# Replacements in a minibinder against a bacterial ester cyclase

The surface of the bacterial ester cyclase covered by the binder comprised parts of its helices, strands and loops, with hydrophobic side chains interspersed among polar and acidic ones. The binder was a 67-residue, three-helix minibinder.

Target sequence: MLRANVKTSTSANGNIMRRFVDEVINSKCLEVIDEIVHPDYVYRTPEQELHGRQALKALFTTFHTAFPDLNVRIDELISTDDKVVLLFTLTGTHQTEFMGIPATGKPVNINGMLRSRFDAGQIIEEWELLDQLSMLQQLDIVPVN

Starting binder sequence: MAFIAIELLIEYAKLKNPELGEELRRLSRLYIRYGFPGDGEATEEARRIAESVRRSMREVTERVLAQ

In silico complex, binder last:
Amino acid sequence: MLRANVKTSTSANGNIMRRFVDEVINSKCLEVIDEIVHPDYVYRTPEQELHGRQALKALFTTFHTAFPDLNVRIDELISTDDKVVLLFTLTGTHQTEFMGIPATGKPVNINGMLRSRFDAGQIIEEWELLDQLSMLQQLDIVPVN
Amino acid sequence: MAFIAIELLIEYAKLKNPELGEELRRLSRLYIRYGFPGDGEATEEARRIAESVRRSMREVTERVLAQ
């Protein structure tokens, strides 16, 4: 009897994260956020926090506008009972102004990690690391040395 | 996802010109507050403020890059 319920629970949250990447990020179906993201959602980086479904939709709208061909590939997915960790590769072409950075026309290909915590089958907290230096170097904003 | 890049840009700006870096930091906080409001806080005024702040961030960034 050991492990059967754990595997099912872990797999369910993993499938929700695959939907998040495929539908919300890659297919720009932001309405899916209302289905799979908890209303008390928090997005965290070491430097920043955003709260709620609407802030998350605004974040993706901003990124999709600047990188219309944005794509995230899942390189590895690790699941526990209430957490999923993604290792991912983000690609896109910087076609319009982004966060004050003038359009560069340059492609990006950068690695990242995302840890998502679940509450009753909905994403409630995410913590993300992205290779910032590589991104800015690929955009020709910070020099490569 | 997106905000990580601006933090490193701020640190880079501080190395080039501390006053421009601090201004970019102040502007980024305003941009986060008004551009990414919580549920029920997405007003037309917040949107207008965010656009004005984004333009100011663009201007400061261009000055940093011109150095």

All structures and binding changes described here were computed from modelled interfaces, and none was measured. Each candidate was made from, and compared with, the best design up to that point, called the template.

## G40Y

G40Y gave a predicted loss. Neither the glycine nor the tyrosine at this binder loop position made a persistent contact with the target, so the contacts did not explain the result. The loop may have depended on the backbone freedom of glycine.

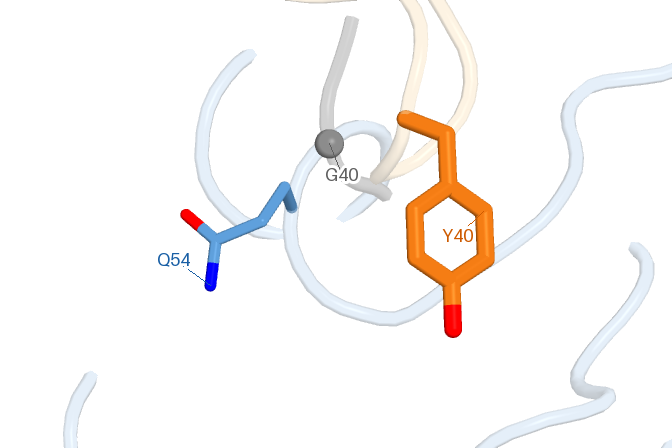
G40Y near target Q54, with the old side chain in gray, the new one in orange and target residues in blue. Each close-up shows one of several predicted models, with close polar atoms joined by dashes; the discussion ignores those that don't recur across predictions.

## A5P and G35L

The pair A5P and G35L was strongly disfavored by the calculation. In binder helix 1, A5 had rested on target M135, whereas proline only grazed Q132, M135 and L136. In helix 2, leucine brushed target A58 and T62, little more than glycine had done. Binder F3, I32 and D39 lost their packing on target L50, Q48 and G52, respectively. This suggested a wider disturbance, which could not be assigned to either replacement.

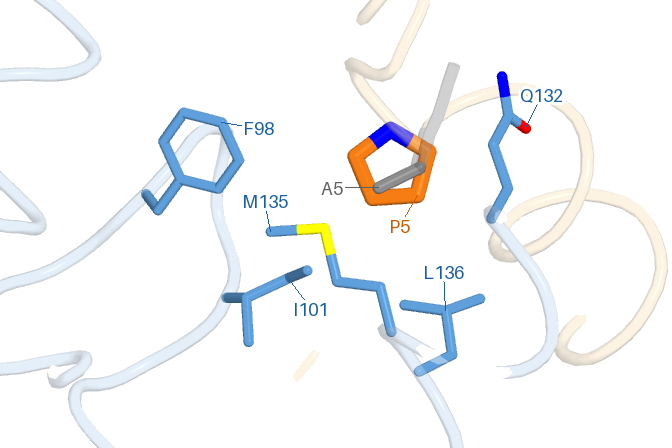
A5P with target Q132, M135 and L136.

## R54K

Introducing R54K led to a predicted loss. The arginine, in binder helix 3, had packed against target E97 and formed a salt bridge with it. Lysine kept the positive charge but made only glancing contact with E97 and G100. The longer reach and broader charged group of arginine probably suited this glutamate better.

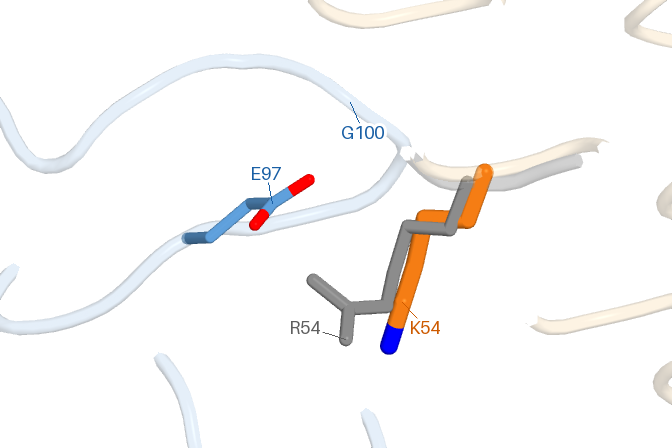
R54K with target E97 and G100.

## R54Y

The calculation disfavored R54Y. Tyrosine hydrogen-bonded to target E97 and to the backbone of M99, on which it also packed. These neutral contacts apparently did not make up for the salt bridge. Farther away, binder M1 lost its backbone hydrogen bond to target E128.

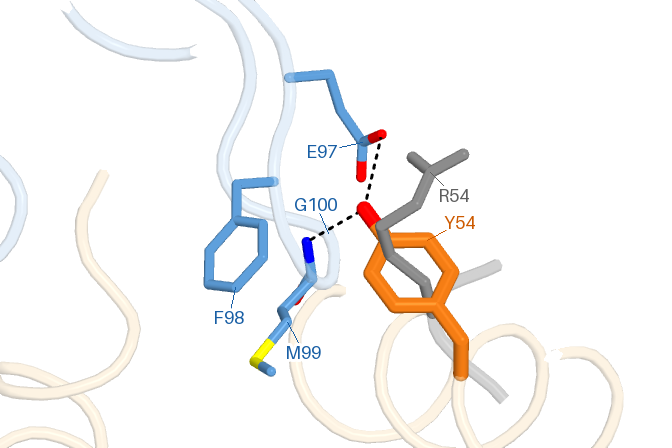
R54Y with target E97 and M99.

## E7D and Y12W

Together, E7D and Y12W produced a predicted loss. Both lay in binder helix 1. Aspartate stayed against target E47 but lacked the hydrogen bond that the longer glutamate had made to Q48, while tryptophan covered target V142 and P143 as tyrosine had. The missing bond was a possible cause, although the replacements were not tested separately.

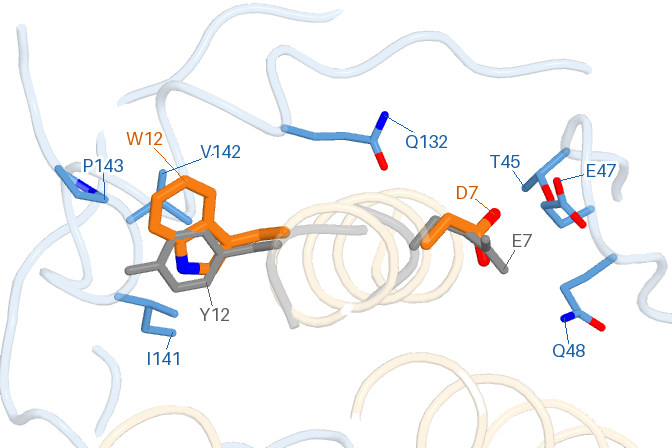
E7D and Y12W with target E47, Q48, V142 and P143.

## F3L and P37V

A candidate carrying F3L and P37V showed a large predicted loss. It could not be placed reliably on the target. In the template, F3 of the binder's N-terminal loop had lain against target Q48, L50, L59 and M99, and P37, in the loop after helix 2, had skimmed Q54 and A55. Less hydrophobic filling, an altered loop shape or both may have been responsible.

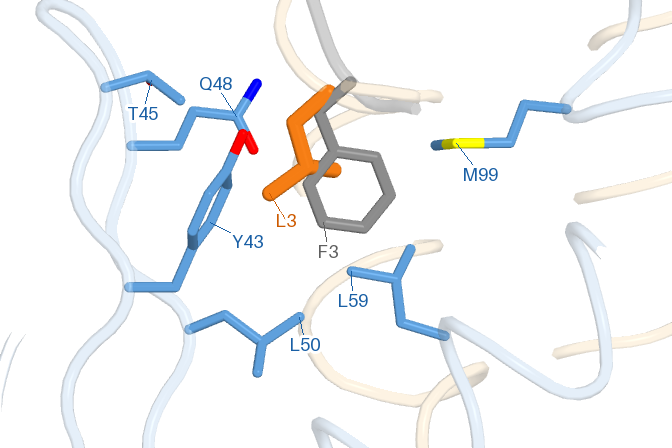
F3L with target Q48, L50, L59 and M99.

## Y12G and L65Q

Y12G combined with L65Q was heavily disfavored. Binder Y12 had covered target V142 and P143, and L65, in helix 3, had met neighboring I141. Removing one side chain and making the other polar presumably deprived this hydrophobic loop of its partners, but the model found no dependable binding position from which to read new contacts.

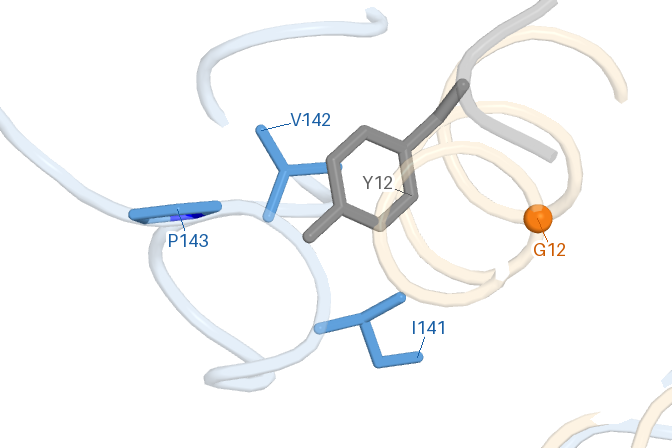
Y12G laid onto the template's pose, with target I141, V142 and P143.

## I4G

I4G gave a predicted gain. At the start of binder helix 1, isoleucine had packed on target T45, E128, L129, L130 and Q132, with a backbone hydrogen bond to Q132. Glycine only brushed E47 and Q132. Meanwhile binder A5 moved from target M135 to Q132 and L136, and D39 gained packing on Q54.

The contacts given up made this result hard to explain. One possibility was that the branched side chain had crowded the site, and that its removal let the helix settle differently. This candidate became the template.

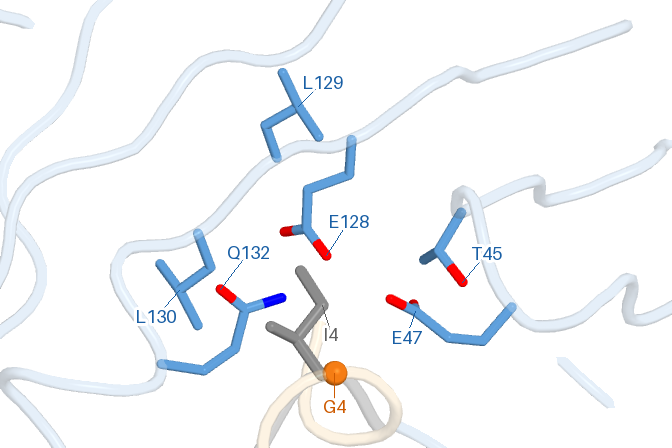
I4G with target T45, E47, E128, L130 and Q132.

## A5N and R54L

With A5N and R54L, the outcome was a predicted loss. Asparagine kept alanine's contacts with target Q132 and L136. Leucine lay on target E97 and M99 but could form no salt bridge, and nearby binder R58 came away from target G100 and P102. Loss of the salt bridge fitted the earlier results at position 54, though asparagine may also have contributed.

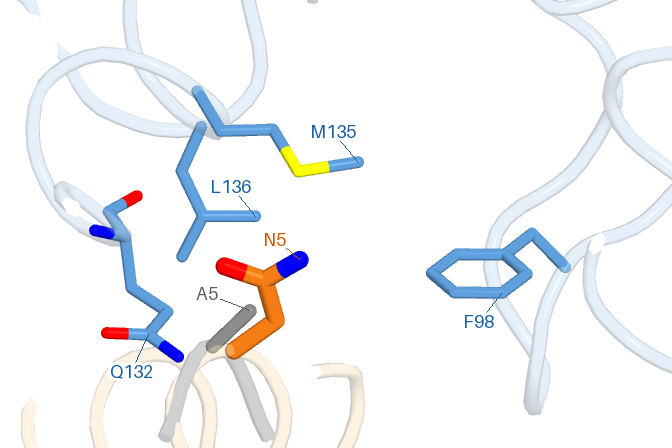
A5N with target Q132, M135 and L136.

## F36N

F36N was strongly disfavored by the calculation. The phenylalanine, in the binder loop after helix 2, had spanned target L50, A58, L59 and M99. With asparagine, no credible arrangement of the complex emerged. A small polar amide was probably a poor match for this nonpolar patch.

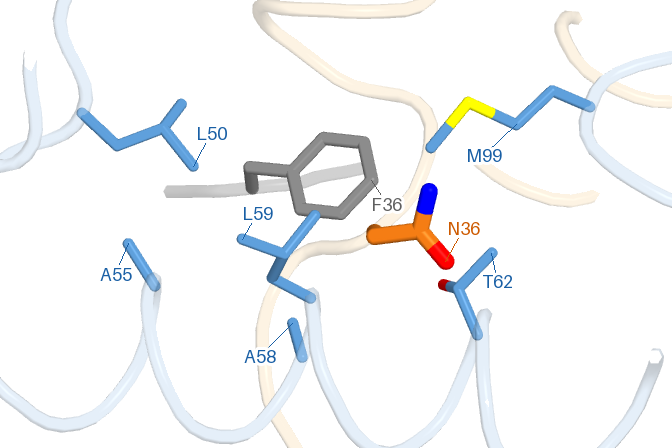
F36N laid onto the template's pose, with target L50, A58, L59 and M99.

## M1R and I6V

Combining M1R with I6V brought a large predicted loss. Binder M1 had packed on target F63 and E128 while its backbone hydrogen-bonded to Y43 and E128, and I6, in helix 1, had touched target M99. The candidate's placement was uncertain. Arginine may have been hard to accommodate beside F63, and the shorter valine may have reached M99 less well.

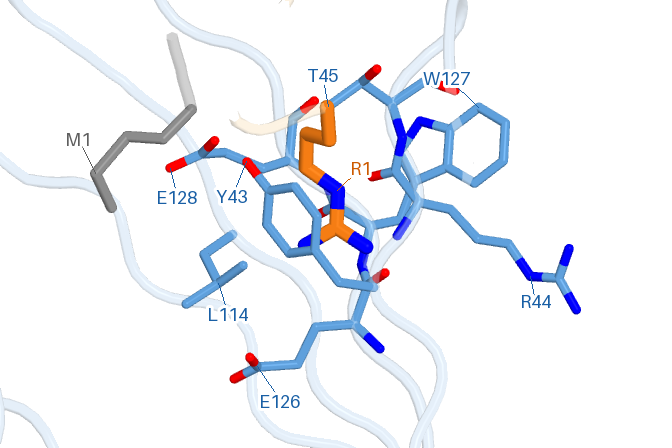
M1R laid onto the template's pose, with target Y43, E126 and E128.

## A5P and I6L

The calculation favored A5P together with I6L. Where alanine had met target Q132 and L136, proline packed on Q132 and M135, and leucine kept isoleucine's contact with M99. Binder A2 left target F98 and M99 for Y43 and L59, gaining a backbone hydrogen bond to Y43, while binder F3 came off Y43.

Proline is often well tolerated in the first turn of a helix, and it may have helped orient the N-terminus. Neither replacement could be credited alone, however, and A5P had been part of a predicted loss when paired with G35L on the template containing I4. Both replacements joined I4G in the new template.

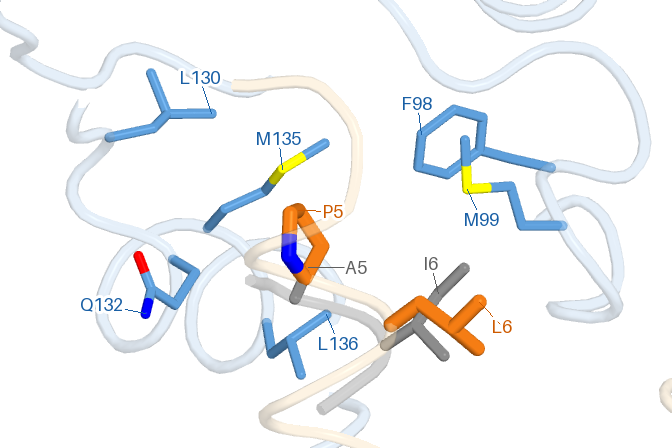
A5P and I6L with target M99, Q132, M135 and L136.

## F3G

A large predicted loss followed F3G. The binder's phenylalanine had packed on target L50 and M99, whereas glycine made only a faint contact with Q48. The binder shifted, and its A2 lost both the hydrogen bond to target Y43 and the packing on Y43 and L59. The ring therefore seemed to hold the neighboring backbone in place as well as cover hydrophobic surface.

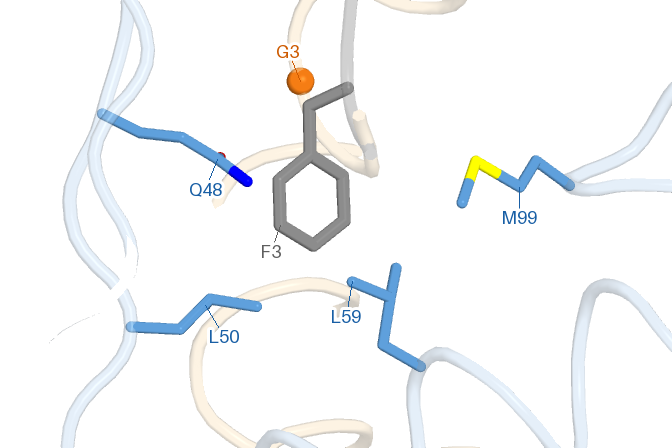
F3G with target Q48, L50 and M99.

## P37A

P37A was sharply disfavored. Proline had only skimmed target H51, Q54 and A55, alanine made no lasting contact, and binder I32 lost its packing on target Q48. Such light contacts hardly accounted for the size of the effect. More plausibly, proline's rigidity shaped the binder loop carrying F36 and D39.

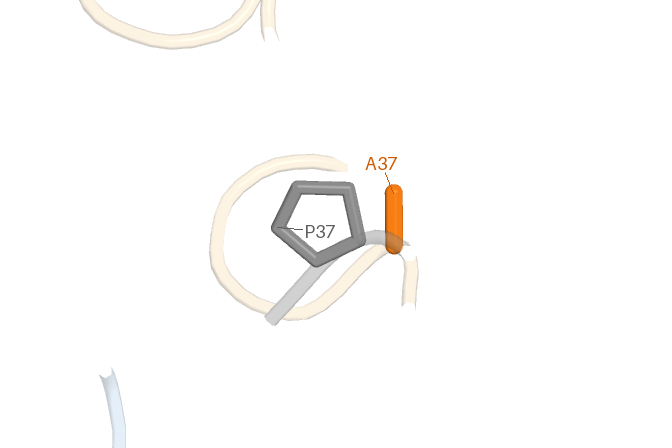
P37A, with no target residue close enough to be drawn.

## F36L

For F36L, the calculation returned a large predicted loss. Leucine touched the same target residues as phenylalanine, namely L50, A58 and L59, so the local contacts alone gave no explanation. Elsewhere, binder A2 lost packing on target Y43, and R54 on E97. Taken with F36N, this suggested that the patch needed the size or flat shape of the ring in addition to hydrophobicity.

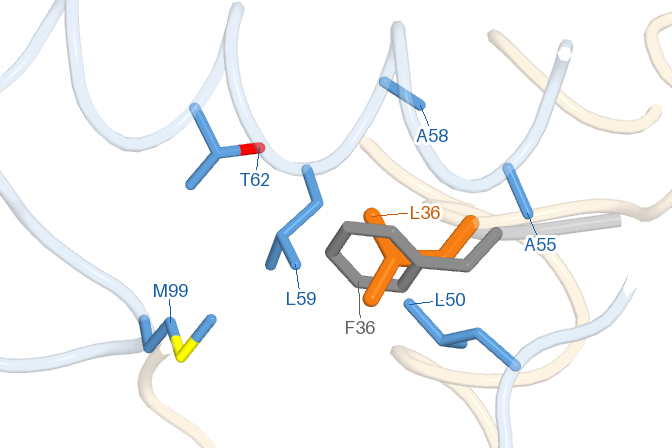
F36L with target L50, A58 and L59.

## P37A and T61I

Pairing P37A with T61I resulted in a large predicted loss. Binder P37 had lain lightly against target H51, Q54 and A55, and T61, in helix 3, against G100 and P102. The candidate had no well-supported binding position. Since P37A alone had been strongly disfavored, the result showed only that isoleucine did not rescue it.

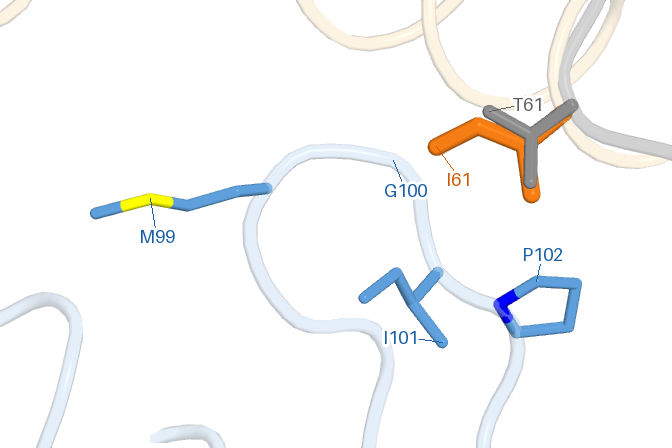
T61I laid onto the template's pose, with target G100 and P102.

## G4D and D39R

The calculation strongly disfavored G4D with D39R. Binder G4 had just grazed target Q132, while D39 had packed on G52 and Q54 and hydrogen-bonded to the backbone of R53 and Q54. The model could not dock the candidate with confidence. Aspartate suits the exposed backbone amides at the start of a helix, as here on the target, and arginine cannot accept those bonds. The added acid at binder position 4, near target E47 and E128, may also have hurt.

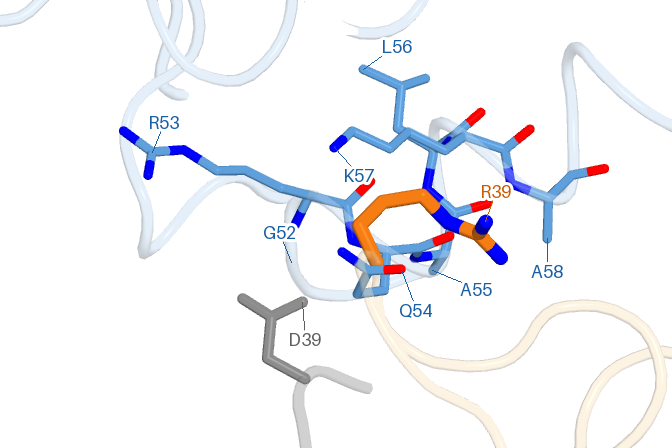
D39R laid onto the template's pose, with target G52, R53 and Q54.

## G4L and Y12R

G4L and Y12R jointly gave a large predicted loss. Leucine restored bulk where glycine had scarcely met target Q132, and arginine put a charge where tyrosine had covered target V142 and P143. Crowding and a poorer hydrophobic match were both plausible, but no reliable complex was obtained, and their shares remained unknown.

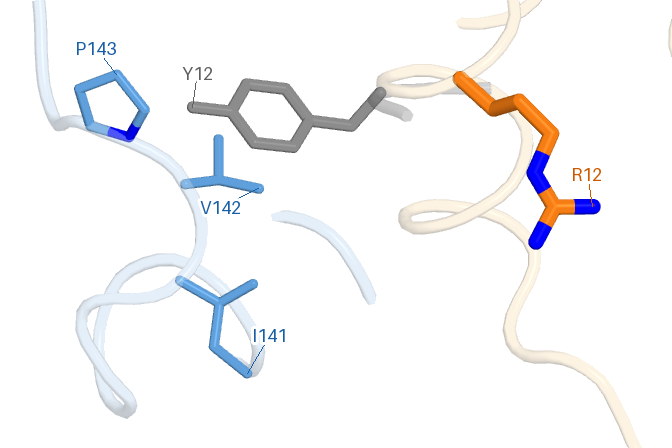
Y12R with target I141, V142 and P143.

## M1R and Y12V

The candidate with M1R and Y12V was heavily disfavored. Binder M1 had nestled among target F60, F63, E128 and L130, with backbone hydrogen bonds to Y43 and E128, and Y12 had rested on V142 and P143. The new binding position was unresolved. Both candidates containing M1R were consistent with a cost for charge in this mostly hydrophobic site, although here the smaller valine could also have been responsible.

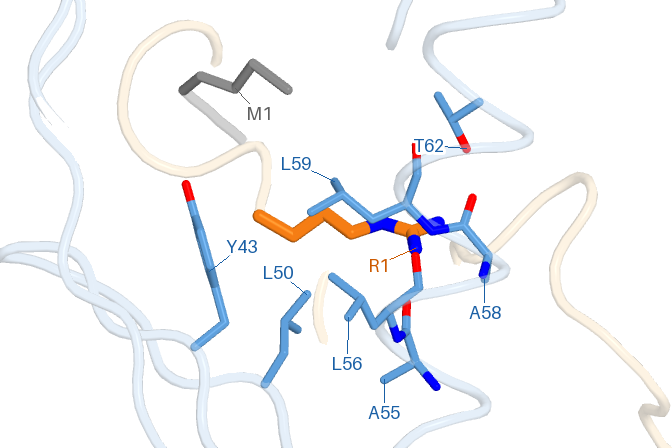
M1R laid onto the template's pose, with target Y43, L59 and T62.

## Overall design and preferences of the target

The best design carried I4G, A5P and I6L. Its modelled interface was confident, and it represented a large predicted gain over the starting binder.

Final binder sequence: MAFGPLELLIEYAKLKNPELGEELRRLSRLYIRYGFPGDGEATEEARRIAESVRRSMREVTERVLAQ

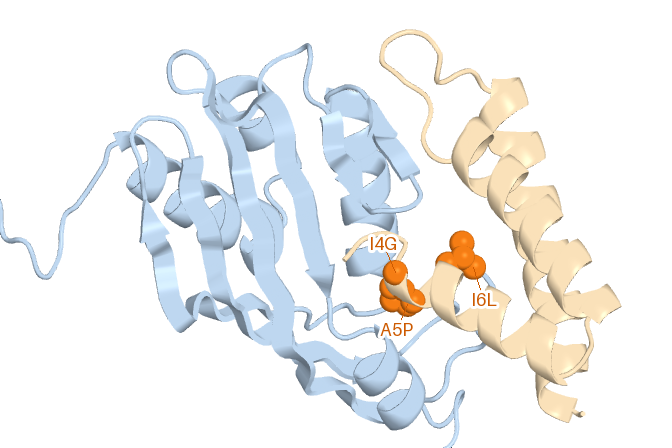
The whole final complex, with the target in pale blue, the binder in pale orange and side chains that differ from the start as orange spheres.

The predictions favored phenylalanine at binder positions 3 and 36, which together covered target L50, A58, L59 and M99. They also favored arginine at binder position 54, which joined R58 in salt bridges to target E97. Glycine was preferred to isoleucine at position 4, and on that background P5 and L6 were favored as a pair. Binder P37 and G40 were worth keeping despite little direct contact, probably for the shape of their loop.

Other preferences were less certain because they rested on paired replacements. These pointed to methionine at binder position 1, against target F60, F63 and L130, and to aspartate at position 39, against the backbone of target R53 and Q54. They also pointed to tyrosine at position 12 and leucine at position 65, over the target loop from I141 to P143. The calculation argued against shrinking either phenylalanine, giving up the salt bridge at position 54 or loosening the loop at position 37, and more tentatively against placing charge on the hydrophobic patches.